A tryptophan in a surface loop stands out at this site, offering its broad ring to the helices of a 66-residue minibinder. The target is a DUF4375 domain-containing protein from Chlorobiaceae. Every structure shown, and every gain, loss or lack of change, is a computational estimate rather than a measurement.

Target sequence: MEITHILIDDKNPVHRELSIYRTGEISRIRLSDTGYRTYGTLAISAHNHTALFHFDLIESLNALPFISETGQGLDSWDEAFLDHSQLEKMLGILREAERQIDPEKKEKALLGWHDKPLAAAYWREIDPKEFLGFLEELKTFAGKAMEEKYDLEFIL

Starting binder: RPYRGFGNLEDQIKAFVDRLRRRIRRQPEIREKVERFIEELLSDNNIPLFVEAVFIRGGLSFIDSQ

Backbone model:
Amino acid sequence: MEITHILIDDKNPVHRELSIYRTGEISRIRLSDTGYRTYGTLAISAHNHTALFHFDLIESLNALPFISETGQGLDSWDEAFLDHSQLEKMLGILREAERQIDPEKKEKALLGWHDKPLAAAYWREIDPKEFLGFLEELKTFAGKAMEEKYDLEFIL
Amino acid sequence: RPYRGFGNLEDQIKAFVDRLRRRIRRQPEIREKVERFIEELLSDNNIPLFVEAVFIRGGLSFIDSQ
Repeated sequence: MEITHILIDDKNPVHRELSIYRTGEISRIRLSDTGYRTYGTLAISAHNHTALFHFDLIESLNALPFISETGQGLDSWDEAFLDHSQLEKMLGILREAERQIDPEKKEKALLGWHDKPLAAAYWREIDPKEFLGFLEELKTFAGKAMEEKYDLEFIL
Repeated sequence: RPYRGFGNLEDQIKAFVDRLRRRIRRQPEIREKVERFIEELLSDNNIPLFVEAVFIRGGLSFIDSQ
């Protein structure tokens, strides 16, 4: 079977974002609530979103007790919430992931595939230096949330 | 390794539609817009629209901008 390979090259950040919200409430965000408050966001480009999965960081982070509608945390289409008491552990996971990333090794990540109407596979090129820069932003964002005792919401 | 929008895209469309339906329950005022988008996604298993919405535009951000 011939397979068409399609490279999705979207290093333009303007129309590619997923947001992580920092919420100030603790609380008791119920999964059906629509009234919770956000205090800040960190945009995630399409490149960095793919890289979060490509480098196993989502898998590693999902060991933390995320709250989500399906119970699958970050490994789902859910919004997923992390209590501020877990942010020190999150920062540790981020630092460990950084140590394992080779800044000189560009890679291609598989986004998905289908068989019909013609077989195709979709890829994105990953620039590890760009992702490492994002991890610094994420650590800063999470560190501020930890200091101020804000929870995080991941919308991936 | 698998992530959101990864794997067989026909299966991912179904998962994404379930997510959109959950969003309507949380935010009923977007129901009509989202239901139209779901109809378009499910029409002939619309892979090109899914690729644009999820891989290029970031999923829910695409819906909000419509």

That tryptophan is the target's Trp77, and the binder's Phe16, Arg19, Phe50 and Val54 rest against it. Nearby lie the target's acidic Glu69, Asp78 and Glu79. The binder's N-terminal loop runs along a target strand, pairing backbones with Leu111 and Trp113. Each candidate mutates the incumbent, the best binder so far.

## Candidate 1

What happens on changing phenylalanine 6 to asparagine?

Prediction: Binding is reduced. In the binder's N-terminal loop, Phe6 packs against the target's Leu110 and pairs its backbone with Leu111, whereas asparagine only grazes Trp113. The pose shifts, and the binder's Gly7 loses its backbone hydrogen bond to Trp113. Disturbed strand pairing may be the cost, despite new contacts from the binder's Arg1.

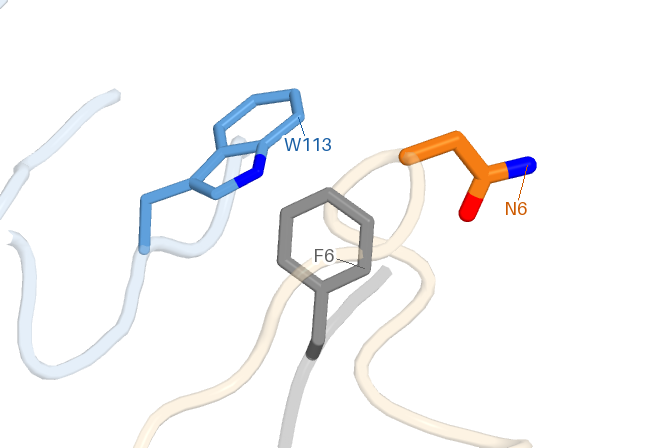
Phenylalanine 6 to asparagine near target Trp113, with the old binder laid onto the new pose, the old side chain gray, the new one orange and target residues blue. Here and below, any dashes link polar atoms that lie close in one sampled model; some don't hold up in repeat predictions, and the text doesn't count them.

## Candidate 2

How does mutating glycine 5 to phenylalanine affect binding?

Prediction: The mutation is neutral. This loop glycine hardly reaches the target's Leu111, while the new ring lies against Phe53, Ser76 and Trp77. There is apparently room for bulk, but filling it earns nothing.

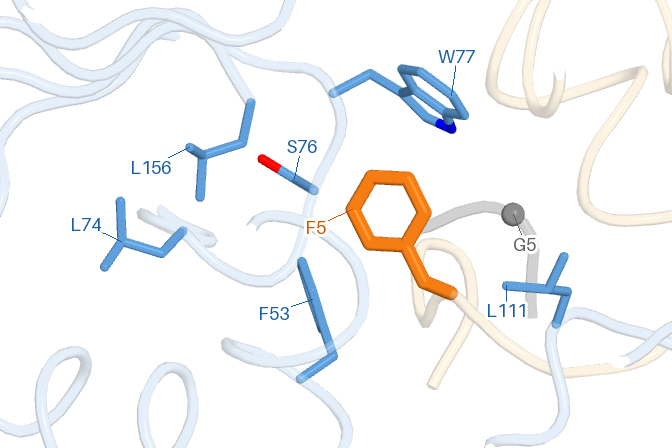
Glycine 5 to phenylalanine, with target residues including Phe53, Ser76 and Trp77.

## Candidate 3

What follows from changing arginine 26 to phenylalanine?

Prediction: Binding is unchanged. This position in the binder's first helix gives up a salt bridge to the target's Glu79 and instead contacts Ser32 and Glu69. The new packing may offset the lost charge pair.

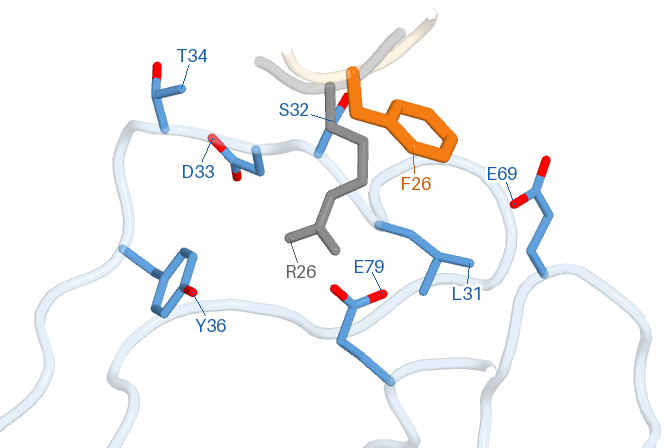
Arginine 26 to phenylalanine, with target residues including Ser32, Glu69 and Glu79.

## Candidate 4

How does the binder fare with asparagine 8 to valine?

Prediction: It is less likely to bind, by the model. Both side chains sit against the target's Trp113, so the contacts do not explain the drop. A branched, nonpolar residue may suit this loop position poorly.

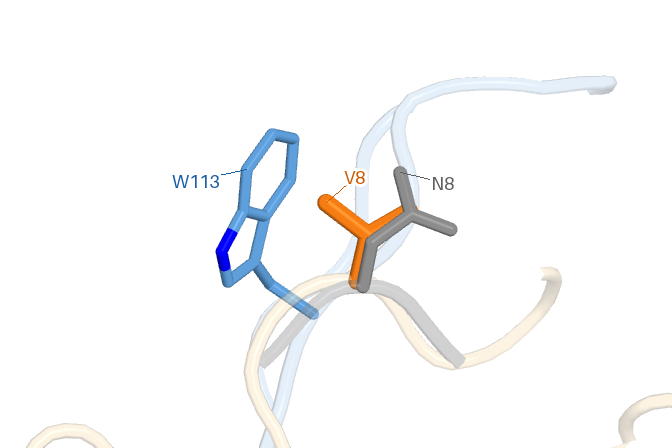
Asparagine 8 to valine beside target Trp113.

## Candidate 5

What is the effect of arginine 4 to valine?

Prediction: The effect is neutral. The loop arginine touches the target's Phe53 and Ser76 and hydrogen-bonds to the Ser76 backbone. Valine loses that bond but packs against Ser76 and Trp77, while the binder's Phe6 picks up Phe53, plausibly an even trade.

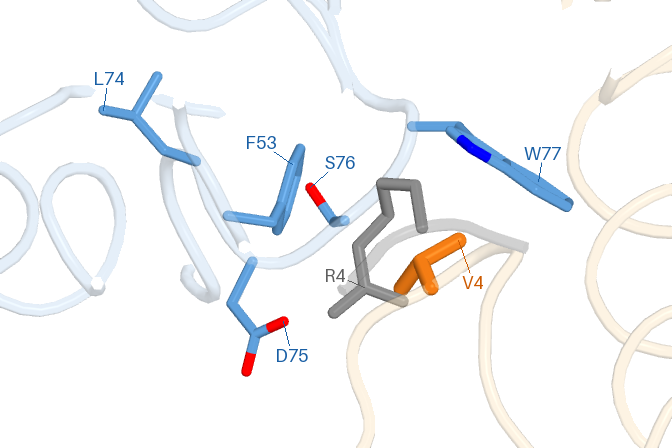
Arginine 4 to valine, with target residues including Phe53, Ser76 and Trp77.

## Candidate 6

What comes of mutating arginine 57 to asparagine?

Prediction: Binding is improved. Either residue, in the binder's third helix, only brushes the target's His15. Elsewhere, the binder's Arg4 gains hydrogen bonds to the target's His49 and the Leu156 backbone. The benefit may be indirect, as the local contacts do not account for it. Asn57 is carried forward.

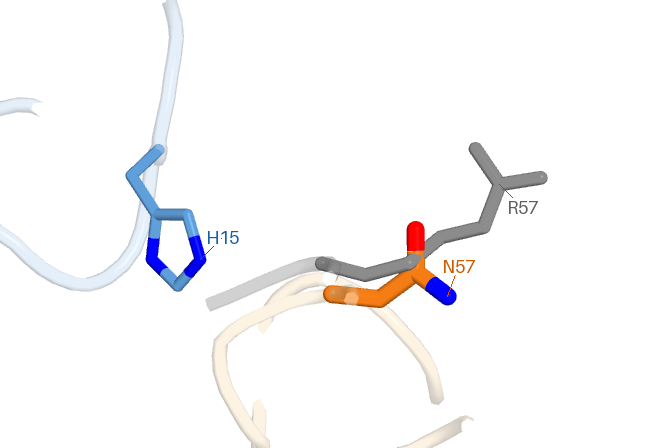
Arginine 57 to asparagine beside target His15.

## Candidate 7

Does changing proline 2 to tyrosine alter binding?

Prediction: Binding is unchanged. Near the binder's N-terminus, proline has no lasting contact, and tyrosine just skims the target's Glu59. The binder's Tyr3 gains contact with the target's Asp75, but position 2 itself seems peripheral.

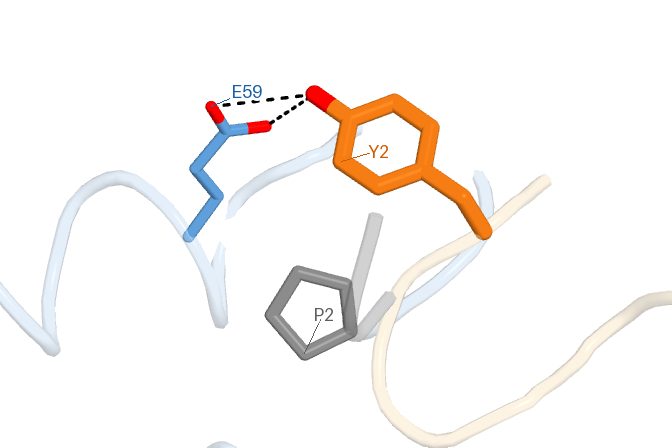
Proline 2 to tyrosine near target Glu59, with the old binder laid onto the new pose.

## Candidate 8

What does isoleucine 56 to leucine do?

Prediction: It makes no appreciable difference. Both isomers, in the third helix, lie at the fringe of the target's Ile8, Asp10 and His15. With such light contact, the position of the branch probably matters little.

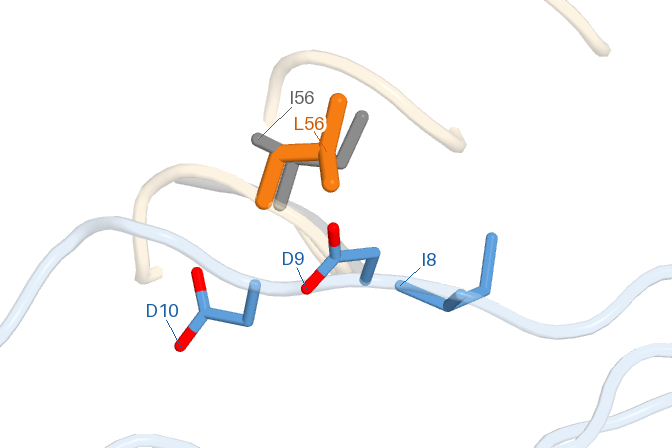
Isoleucine 56 to leucine near target Ile8, Asp9 and Asp10.

## Candidate 9

How does binding respond to arginine 19 to glutamine?

Prediction: The mutation weakens binding. From the first helix, glutamine still packs on the target's Trp77 and hydrogen-bonds to its backbone, but cannot keep the salt bridge to Glu79. The binder's Arg23 takes up that partner. Glutamine may simply offer too little in place of arginine's charge and reach.

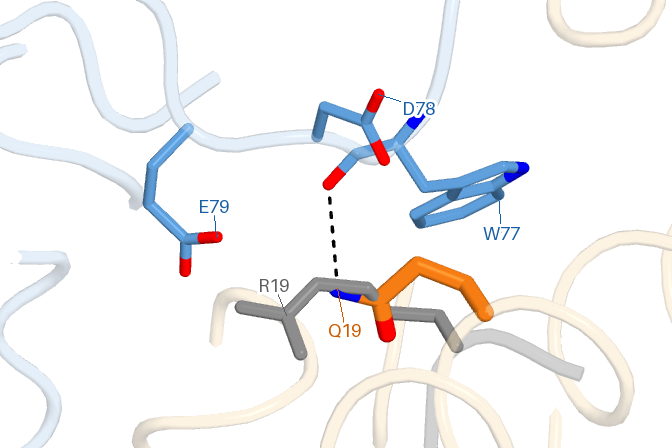
Arginine 19 to glutamine beside target Trp77, Asp78 and Glu79.

## Candidate 10

What results from mutating arginine 22 to tyrosine?

Prediction: The effect is negative. In the first helix, Arg22 packs against the target's Glu69 and forms a salt bridge with Asp78. Tyrosine keeps the packing and hydrogen-bonds to Glu69, but loses the bridge. This acidic patch appears to prefer a positive charge here.

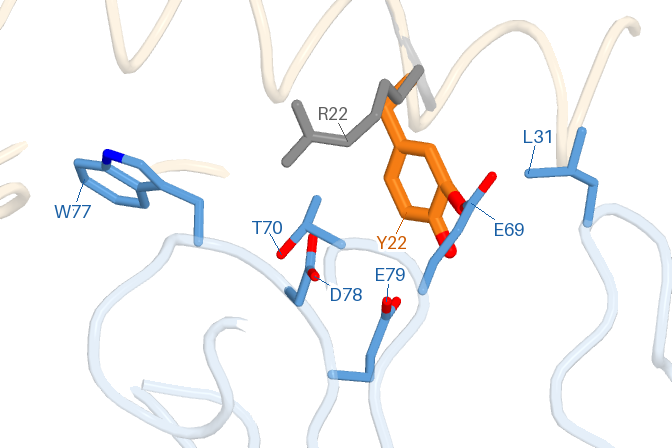
Arginine 22 to tyrosine, with target residues including Glu69, Asp78 and Glu79.

## Candidate 11

What happens with asparagine 8 to arginine?

Prediction: The mutation strengthens binding. Arginine keeps the contact with the target's Trp113 and adds a salt bridge to Asp115, which neither asparagine nor valine can make. That is the likeliest explanation, though the binder's Arg26 also gains a bridge to the target's Glu69, and its Gly58 a backbone hydrogen bond to Arg16. Arg8 joins Asn57 in the incumbent.

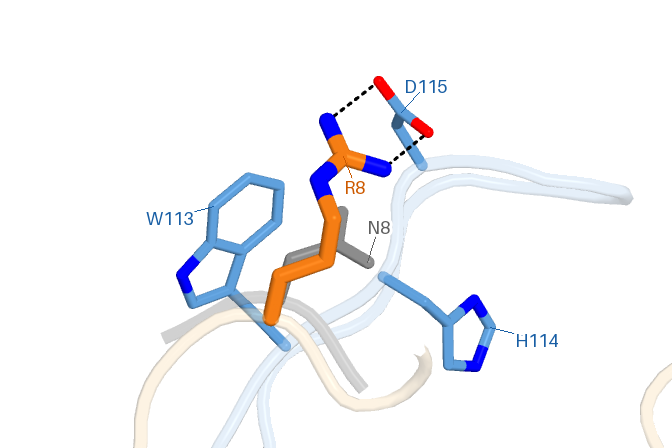
Asparagine 8 to arginine beside target Trp113, His114 and Asp115.

## Candidate 12

Where does phenylalanine 6 to serine leave the design?

Prediction: Binding is unchanged. The incumbent's ring lies against the target's Phe53 and Leu111, while serine touches Leu110. The binder's Arg26 also loses a hydrogen bond to the target's Leu31 backbone. The ring thus seems dispensable here. Asparagine's earlier penalty may reflect the shifted pose, although it arose in a different incumbent.

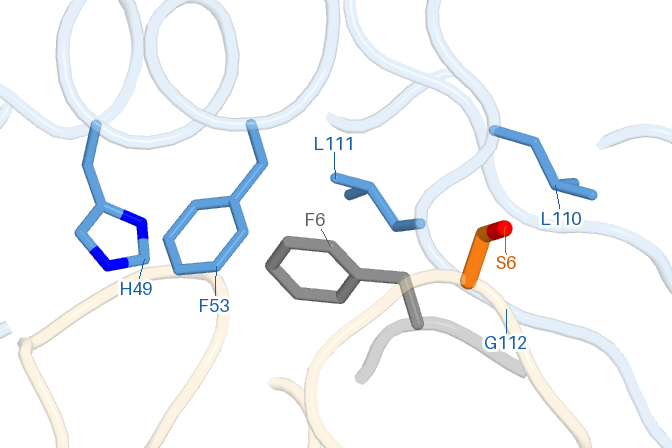
Phenylalanine 6 to serine, with target residues including Phe53, Leu110 and Leu111.

## Candidate 13

What is the outcome of arginine 19 to phenylalanine?

Prediction: The mutation is neutral. The ring packs against the target's Trp77 and Asp78, giving up the hydrogen bond to the Trp77 backbone and the bridge to Glu79. The binder's Arg23 and Arg26 gain bridges to Glu79 and Asp78 respectively, while its Arg8 loses the one to Asp115. Aromatic packing may compensate in a way glutamine cannot.

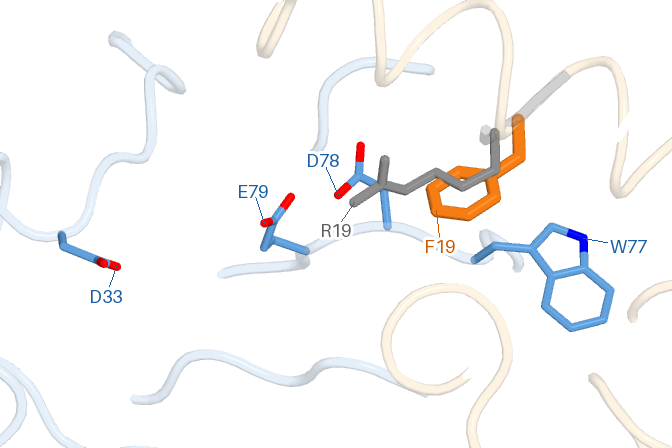
Arginine 19 to phenylalanine beside target Asp33, Trp77, Asp78 and Glu79.

## Candidate 14

How does glutamine 27 to methionine play out?

Prediction: The mutation is deleterious. In the loop after the first helix, glutamine barely reaches the target's Asp33, and methionine has no persistent contact. The binder's Arg23 even gains a bridge to the target's Glu79, so the contacts leave the result unexplained.

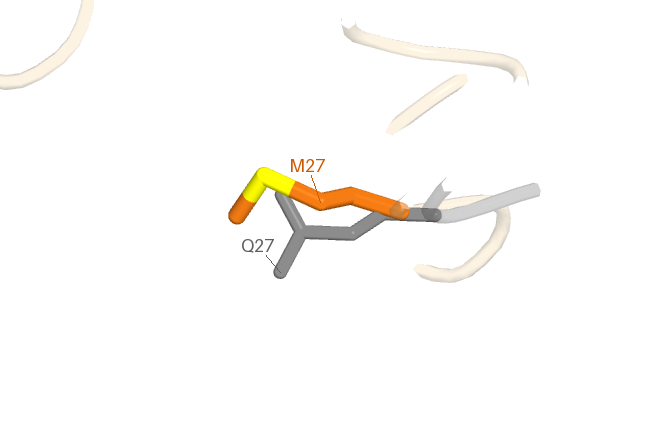
Glutamine 27 to methionine, with the old binder laid onto the new pose and no target residue close enough to draw.

## Candidate 15

What does the model make of arginine 19 to tyrosine?

Prediction: The effect is positive. Like phenylalanine, tyrosine trades arginine's polar contacts for packing on the target's Trp77 and Asp78, and the binder's Arg23 takes over Glu79. In the binder's loop, Arg4 gains a backbone hydrogen bond to the target's Asp75, and Phe6 reaches Thr50.

This time Arg8 keeps its bridge to the target's Asp115, which may help explain the advantage over phenylalanine. The hydroxyl might also suit the polar surroundings, though it shows no specific hydrogen bond. Tyr19 is carried forward.

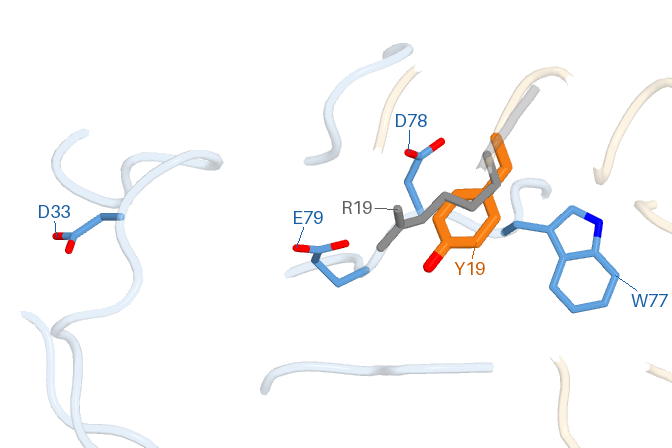
Arginine 19 to tyrosine beside target Asp33, Trp77, Asp78 and Glu79.

## Candidate 16

What is the consequence of alanine 15 to aspartate?

Prediction: Binding is unchanged. Both residues, in the first helix, make only glancing contact with the target's Trp77, and the binder's Phe6 loses its contact with Thr50. The position seems far enough out to tolerate a charge.

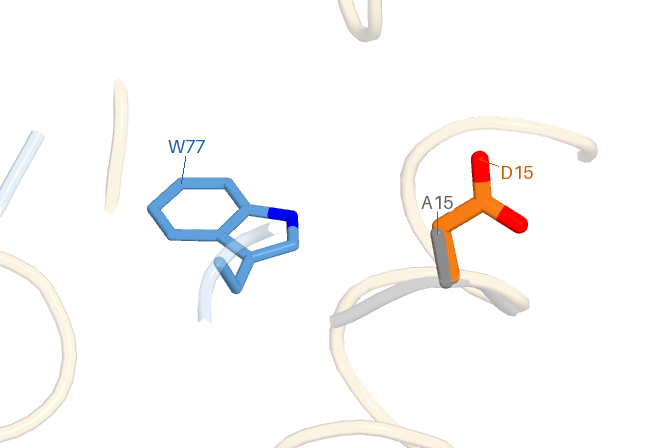
Alanine 15 to aspartate near target Trp77.

## What the target wants

The best design is candidate 15, which combines arginine 57 to asparagine, asparagine 8 to arginine and arginine 19 to tyrosine. Its predicted binding is far better than the starting binder's, and its interface is modelled with confidence.

Final binder: RPYRGFGRLEDQIKAFVDYLRRRIRRQPEIREKVERFIEELLSDNNIPLFVEAVFINGGLSFIDSQ

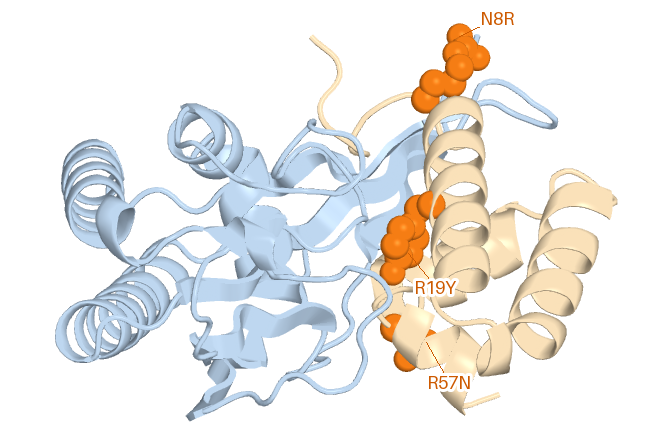
The whole final complex, with the target pale blue, the binder pale orange and the side chains that differ from the start as orange spheres.

The predictions favor a binder whose residues 6, 7 and 9 pair their backbones with the target's Leu111 and Trp113, with arginine at position 8 reaching Asp115. Around the target's Trp77 they favor tyrosine at 19, alongside the binder's Phe16 and Val54. The binder's nonpolar Leu9, Ile47, Val51 and Phe55 cover the target surface around His114 and Tyr122, although none of these is tested by mutation.

Facing the target's Asp78 and Glu79, the model favors arginine at 22, with Arg23 taking over the bridge that position 19 gives up. Asparagine is preferred to arginine at 57, for unclear reasons. Binder positions 2, 4, 5, 15, 26 and 56 tolerate the substitutions tried, so extra contact alone is no assurance of a predicted gain. The predictions argue against asparagine at 6, valine at 8, glutamine at 19, tyrosine at 22 and methionine at 27.